The site on this acyl-CoA-binding protein from Neisseriales posed a mixed chemical problem. An exposed loop and the neighboring helices carried methionine, valine and leucine among asparagines and charged side chains, so an antibody Fv had to cover hydrophobic surface without stranding polar groups. Nothing here was made or assayed, and all structures and binding effects are computed predictions.

Target sequence: MSELEQQFIEMVEAVKNATINFQPNNIEKLKLYAFYKQATIGDIQGECPSVMNMVERAKWNAWNAIKGWSKEKAMQAYIDILKDK

Starting Fv: VH: EVQLQESGPSLVKPSQTLSLTCSVTGDSIEYGLWSWIRKFPGNKLEYMGYIDLVGGTNYHPSLKSRISITRDTSKNQYYLQLNSVTTEDTATYYCARLGSGYWGQGTSVTVSS VL: DIVLTQSPATLSVTPGDSVSLSCRASQSVSNALHWYQQKSHESPRLLIKYISQSLSGIPSRFSGSGSGTDFTLSINSVETEDFGMYFCQQDRQNPLTFGGGTKLEIK

Numbering is sequential along each chain. Binder residues are marked heavy or light, and the rest belong to the target. At the start, the light chain met the target loop around Ser50 and Met52, while the heavy chain reached Val51 and the helical residues Ile27, Leu30, Met54, Arg57 and Asn61. Each round modified the incumbent, the best design so far, and was compared with it.

Round 1 combined heavy Y31G + light R92Y + light L96F, and the predicted effect was strongly negative. Heavy Tyr31 had rested on Met54, light Arg92 had formed a salt bridge with Glu47, and light Leu96 had touched Val51. The variant could not be placed reliably, and no single change could be blamed.

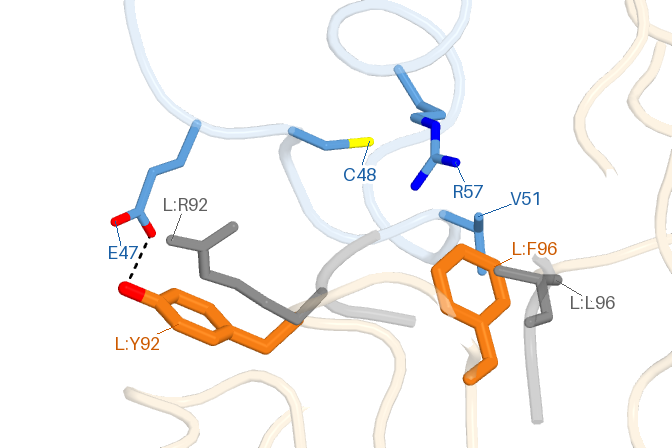
Light R92Y + L96F near target Glu47, Cys48, Val51 and Arg57, with old side chains gray, new ones orange and target residues blue. These views use one predicted model apiece and draw its polar contacts as dashes; only those that persist from model to model count as bonds in the text.

Light D91L, in round 2, had a large negative predicted effect. In CDR-L3, light Asp91 had hydrogen-bonded to Ser50 and the backbone of Val51. Leucine is similar in size but its side chain cannot accept hydrogen bonds, which probably explains why no dependable binding pose emerged.

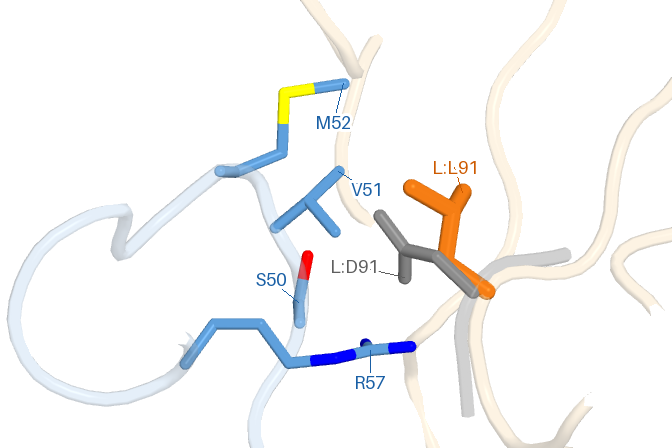
Light D91L laid onto the earlier pose, beside target Ser50, Val51, Met52 and Arg57.

For heavy L33F + light R92H in round 3, the predicted effect was neutral, and the incumbent stayed. In CDR-H1, heavy Leu33 had contacted Val51, Met54 and Arg57; phenylalanine left Val51 but added Ala58 and Asn61. Light His92 only grazed Glu47, giving up the salt bridge, and light Leu96 lost Val51. Gains and losses may have cancelled.

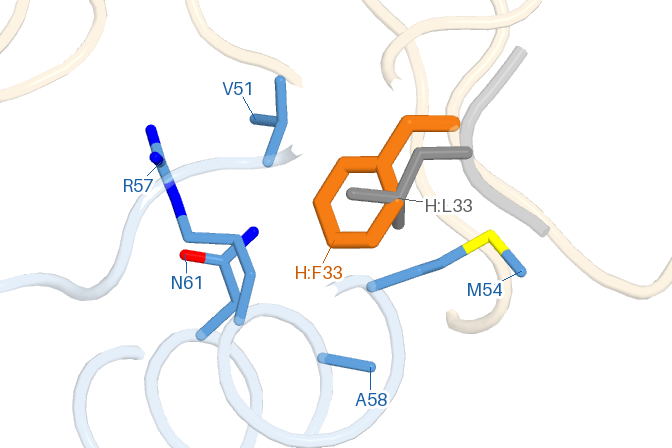
Heavy L33F with target Val51, Met54, Arg57, Ala58 and Asn61.

Round 4 tried heavy Y31K, with essentially no predicted effect. The tyrosine had lain against Met54, which lysine scarcely reached, suggesting that this contact contributed little in the starting design.

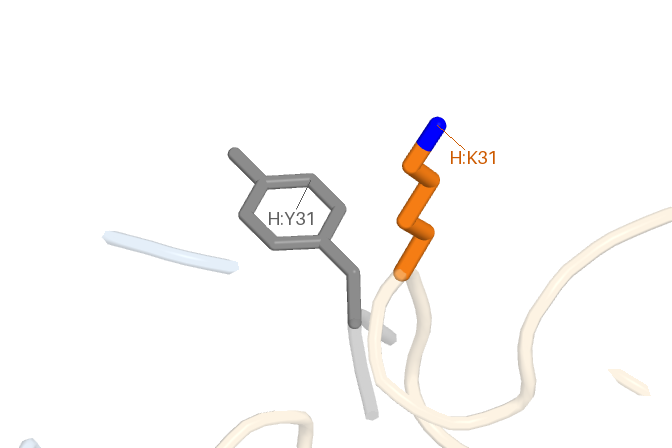
Heavy Y31K, with the old binder laid onto the new pose and no target residue near enough to draw.

Heavy G32E + G99D followed in round 5, and the predicted effect was negative. Heavy Gly32 had brushed Met54, and heavy Gly99 in CDR-H3 had brushed Val51 and Met52. The new pose was uncertain, but carboxylates would plausibly be costly so near hydrophobic side chains.

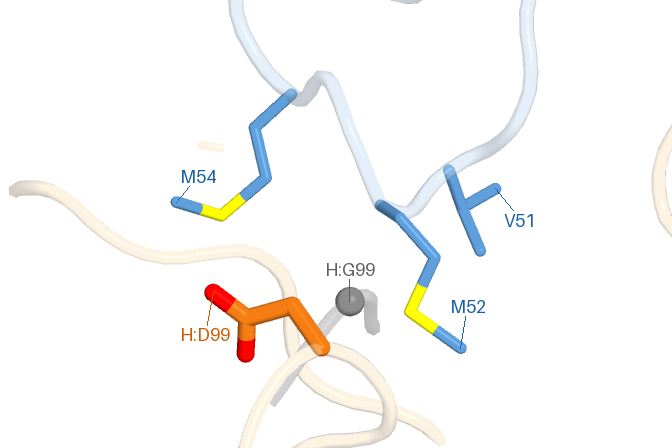
Heavy G99D beside target Val51, Met52 and Met54.

In round 6, heavy I29D + L33F produced a large positive predicted effect and became the incumbent. Heavy Ile29 had made no lasting contact, whereas the aspartate formed a backbone hydrogen bond with Asn26. Heavy Phe33 kept the leucine's partners and added Ala58. Heavy Tyr31 gained Leu30 and Ala58, and heavy Tyr50 gained a hydrogen bond to Arg57, although light Asp91 lost its backbone bond to Arg57 and light Leu96 left Val51. CDR-H1 seemed to settle more fully against the helices, but neither change was tested alone.

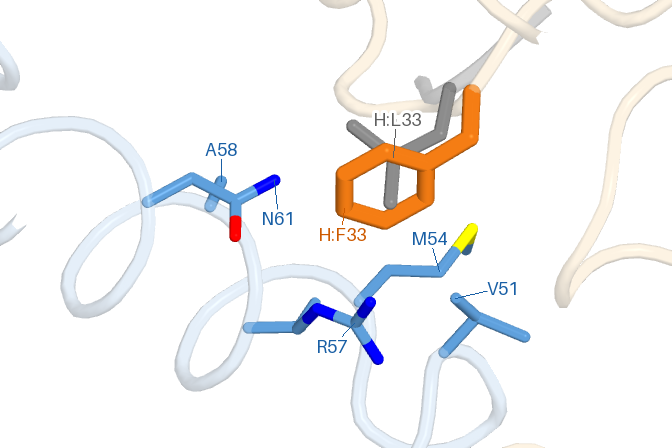
Heavy L33F among target Val51, Met54, Arg57, Ala58 and Asn61.

Round 7 brought heavy F33Y + L53N, whose predicted effect was sharply negative. Heavy Phe33 had sat among Val51, Met54, Arg57 and Ala58, and heavy Leu53 in CDR-H2 had covered Asn26, Ile27 and Leu30. No trustworthy pose remained. Both changes put polar groups into largely nonpolar contacts, so either might have been responsible.

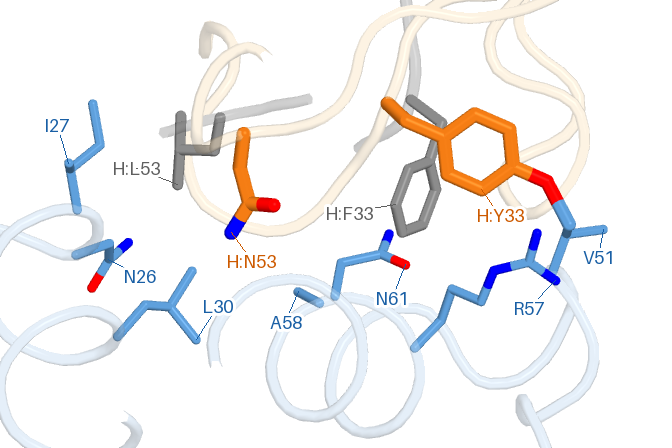
Heavy F33Y + L53N with target Asn26, Ile27, Leu30, Val51, Arg57, Ala58 and Asn61.

With heavy L53D + light Y50F + light D91G in round 8, the predicted effect was strongly negative. Heavy Leu53's contact with Ile27 and Leu30 was handed to a charged residue. Light Tyr50, which had hydrogen-bonded to the Asn53 backbone, lost its hydroxyl, and light Asp91 lost the carboxylate facing Ser50 and Val51. The complex could not be modelled with confidence, and these possible costs could not be separated.

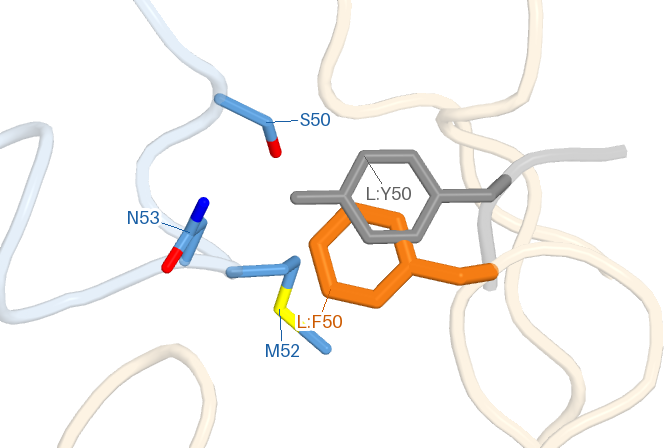
Light Y50F next to target Ser50, Met52 and Asn53.

Round 9 tested heavy L53P alone, and the predicted effect was negative. Proline kept Leu30 but gave up the leucine's contacts with Asn26 and Ile27. Heavy Val54 also left Ile27, and heavy Phe33 traded Met54 for Asn61. Reduced hydrophobic coverage was a likely cause.

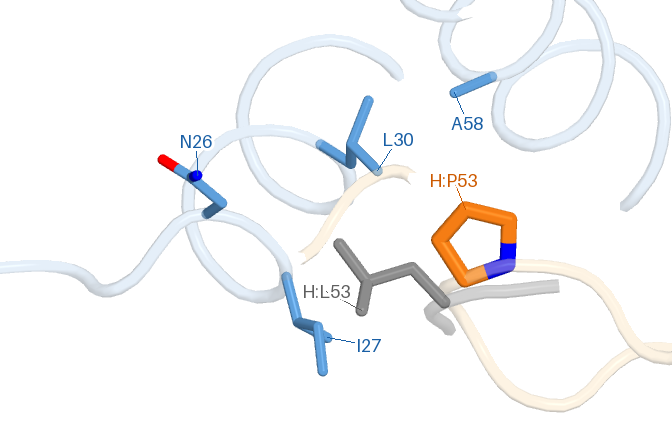
Heavy L53P with target Asn26, Ile27, Leu30 and Ala58.

Heavy Y31S + L53Y + G99Y made up round 10, with a large negative predicted effect. Heavy Tyr31 had by then spanned Asn26, Leu30, Val55 and Ala58, more than serine could cover. The new tyrosines may have crowded the spaces where heavy Leu53 met Ile27 and Leu30 and heavy Gly99 skirted Val51, Met52 and Met54, though the pose was too uncertain to tell.

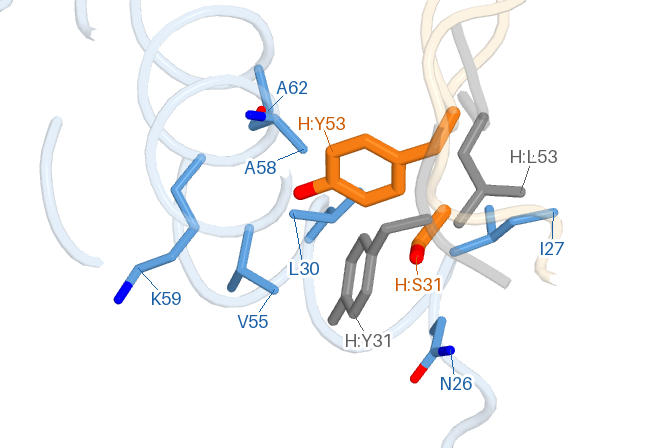
Heavy L53Y + Y31S laid onto the earlier pose, with target Asn26, Ile27, Leu30, Val55, Ala58, Lys59 and Ala62.

Round 11 paired heavy D29Q + L53Y, and the predicted effect was heavily negative. Heavy Gln29 did not keep the backbone bond to Asn26, and heavy Tyr53 abandoned Asn26, Ile27 and Leu30 for Ala58. Heavy Tyr31 lost Leu30 and Ala58, and Arg57 bonded to light Asp91 instead of heavy Tyr50. Much of the rearrangement from round 6 was thus undone.

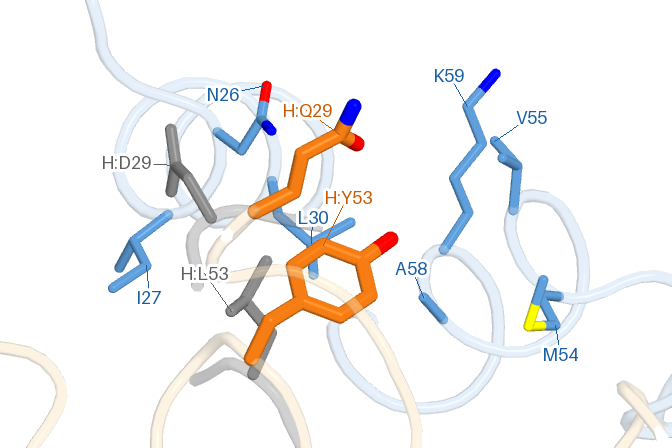
Heavy L53Y + D29Q with target Asn26, Ile27, Leu30, Met54, Val55, Ala58 and Lys59.

Heavy V54L, in round 12, had a positive predicted effect and was carried forward. The valine in CDR-H2 had touched Ile27 and Leu30; leucine kept both and reached Lys31 and Ala62. Its extra carbon probably filled spare room between the helices while preserving the nonpolar match.

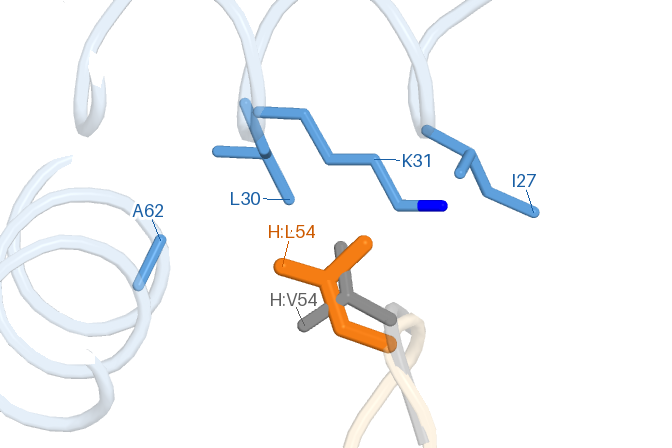
Heavy V54L with target Ile27, Leu30, Lys31 and Ala62.

For heavy Y31D + L53V in round 13, the predicted effect was strongly negative. Heavy Asp31 only skimmed Asn26 and Met54, where the tyrosine had covered Asn26, Leu30, Val55 and Ala58. Heavy Val53 touched Leu30 in place of the leucine's Asn26 and Ile27, and heavy Phe33 shifted from Val51 to Asn61. Both new side chains were smaller and probably left the helices less well covered.

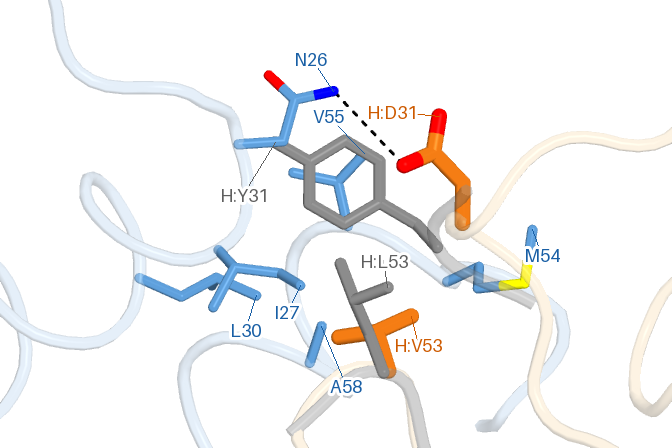
Heavy Y31D + L53V with target Asn26, Ile27, Leu30, Met54, Val55 and Ala58.

Round 14 introduced heavy F33S + light R92S, giving a negative predicted effect. Heavy Ser33 held none of the ring's contacts with Val51, Met54 and Arg57, and heavy Asp52 lost a hydrogen bond to Asn61. Light Ser92 forfeited the Glu47 salt bridge. Since that bridge had also gone in the neutral round 3, the missing ring was the likelier cause, though this was not isolated.

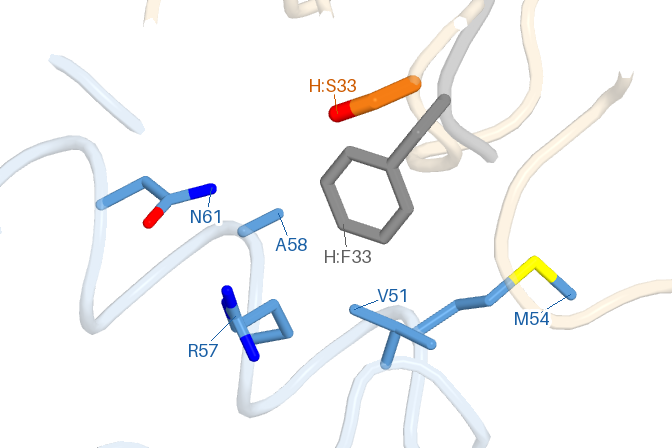
Heavy F33S with target Val51, Met54, Arg57, Ala58 and Asn61.

Heavy N58D left predicted binding about unchanged in round 15 and was not kept. Neither residue made steady contact from this CDR-H2 position, so the added charge apparently found no partner.

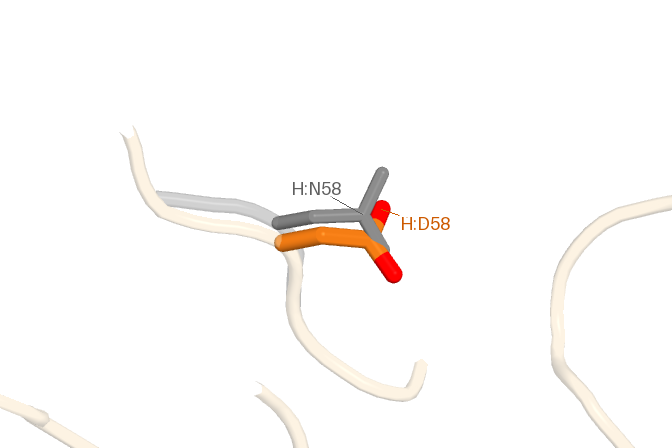
Heavy N58D, with no target residue close enough to be shown.

Round 16 joined heavy L53P + heavy G56I + light L96V; the predicted effect was positive, and the variant replaced the incumbent. Heavy Pro53 touched Leu30 instead of Asn26 and Ile27. Heavy Ile56 lay against Asn61, where glycine had offered nothing, while light Val96 stayed marginal near Val51. Heavy Tyr47 and Tyr50 took over Val51 from heavy Phe33 and Leu98, heavy Tyr50 also leaned on Arg57, and heavy Tyr31 lost Leu30. Proline had been detrimental in round 9, so the accompanying changes may have compensated, or heavy Leu54 may have helped by holding Ile27.

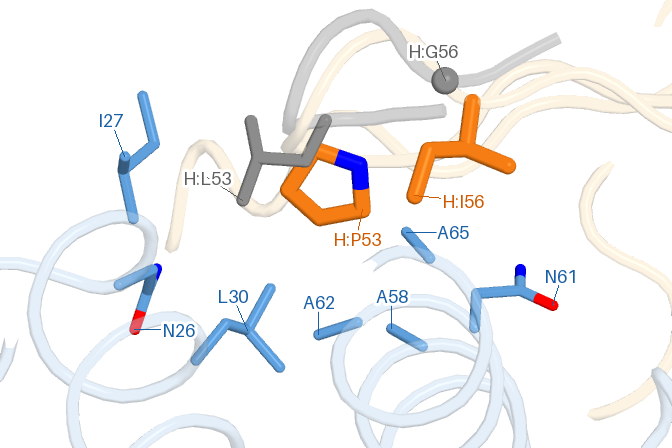
Heavy L53P + G56I with target Asn26, Ile27, Leu30, Ala58, Asn61, Ala62 and Ala65.

This design was the best overall, with a confidently modelled interface and predicted binding far better than the start. It carried heavy I29D + L33F + L53P + V54L + G56I and light L96V.

Final Fv: VH: EVQLQESGPSLVKPSQTLSLTCSVTGDSDEYGFWSWIRKFPGNKLEYMGYIDPLGITNYHPSLKSRISITRDTSKNQYYLQLNSVTTEDTATYYCARLGSGYWGQGTSVTVSS VL: DIVLTQSPATLSVTPGDSVSLSCRASQSVSNALHWYQQKSHESPRLLIKYISQSLSGIPSRFSGSGSGTDFTLSINSVETEDFGMYFCQQDRQNPVTFGGGTKLEIK

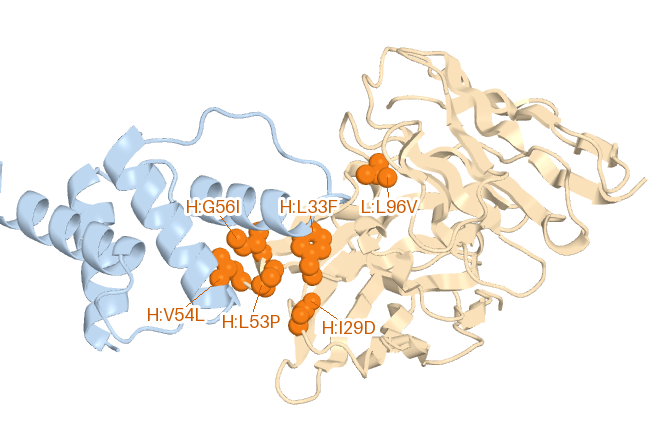
The whole final complex, with the target pale blue, the binder pale orange and side chains differing from the start as orange spheres.

The predictions favored broad nonpolar coverage of the helices. The clearest case was leucine at heavy 54, against Ile27, Leu30, Lys31 and Ala62. Aromatic rings at heavy 31 and 33 covered the stretch from Met54 to Ala58, with phenylalanine at 33 and aspartate at 29 favored as a pair. Heavy 53 suited leucine, or proline in the company of heavy Leu54, heavy Ile56 and light Val96.

They also favored keeping specific polar partners: light Asp91 for Ser50, light Tyr50 for Asn53, heavy Tyr50 and Asn58 for Arg57, and heavy Tyr50 and Asp52 for Asn61. Of these, only light Asp91 had its importance shown by a lone change. Val51 and Met52 ended up covered chiefly by heavy Tyr47, Tyr50 and Leu98 and light His34, while the Glu47 salt bridge appeared dispensable.

The predictions argued against removing the carboxylate at light 91. Less directly, from combined changes, they disfavored polar or aromatic residues at heavy 53, small residues at heavy 31 or 33, and charge or bulk in place of the glycines at heavy 32 and 99.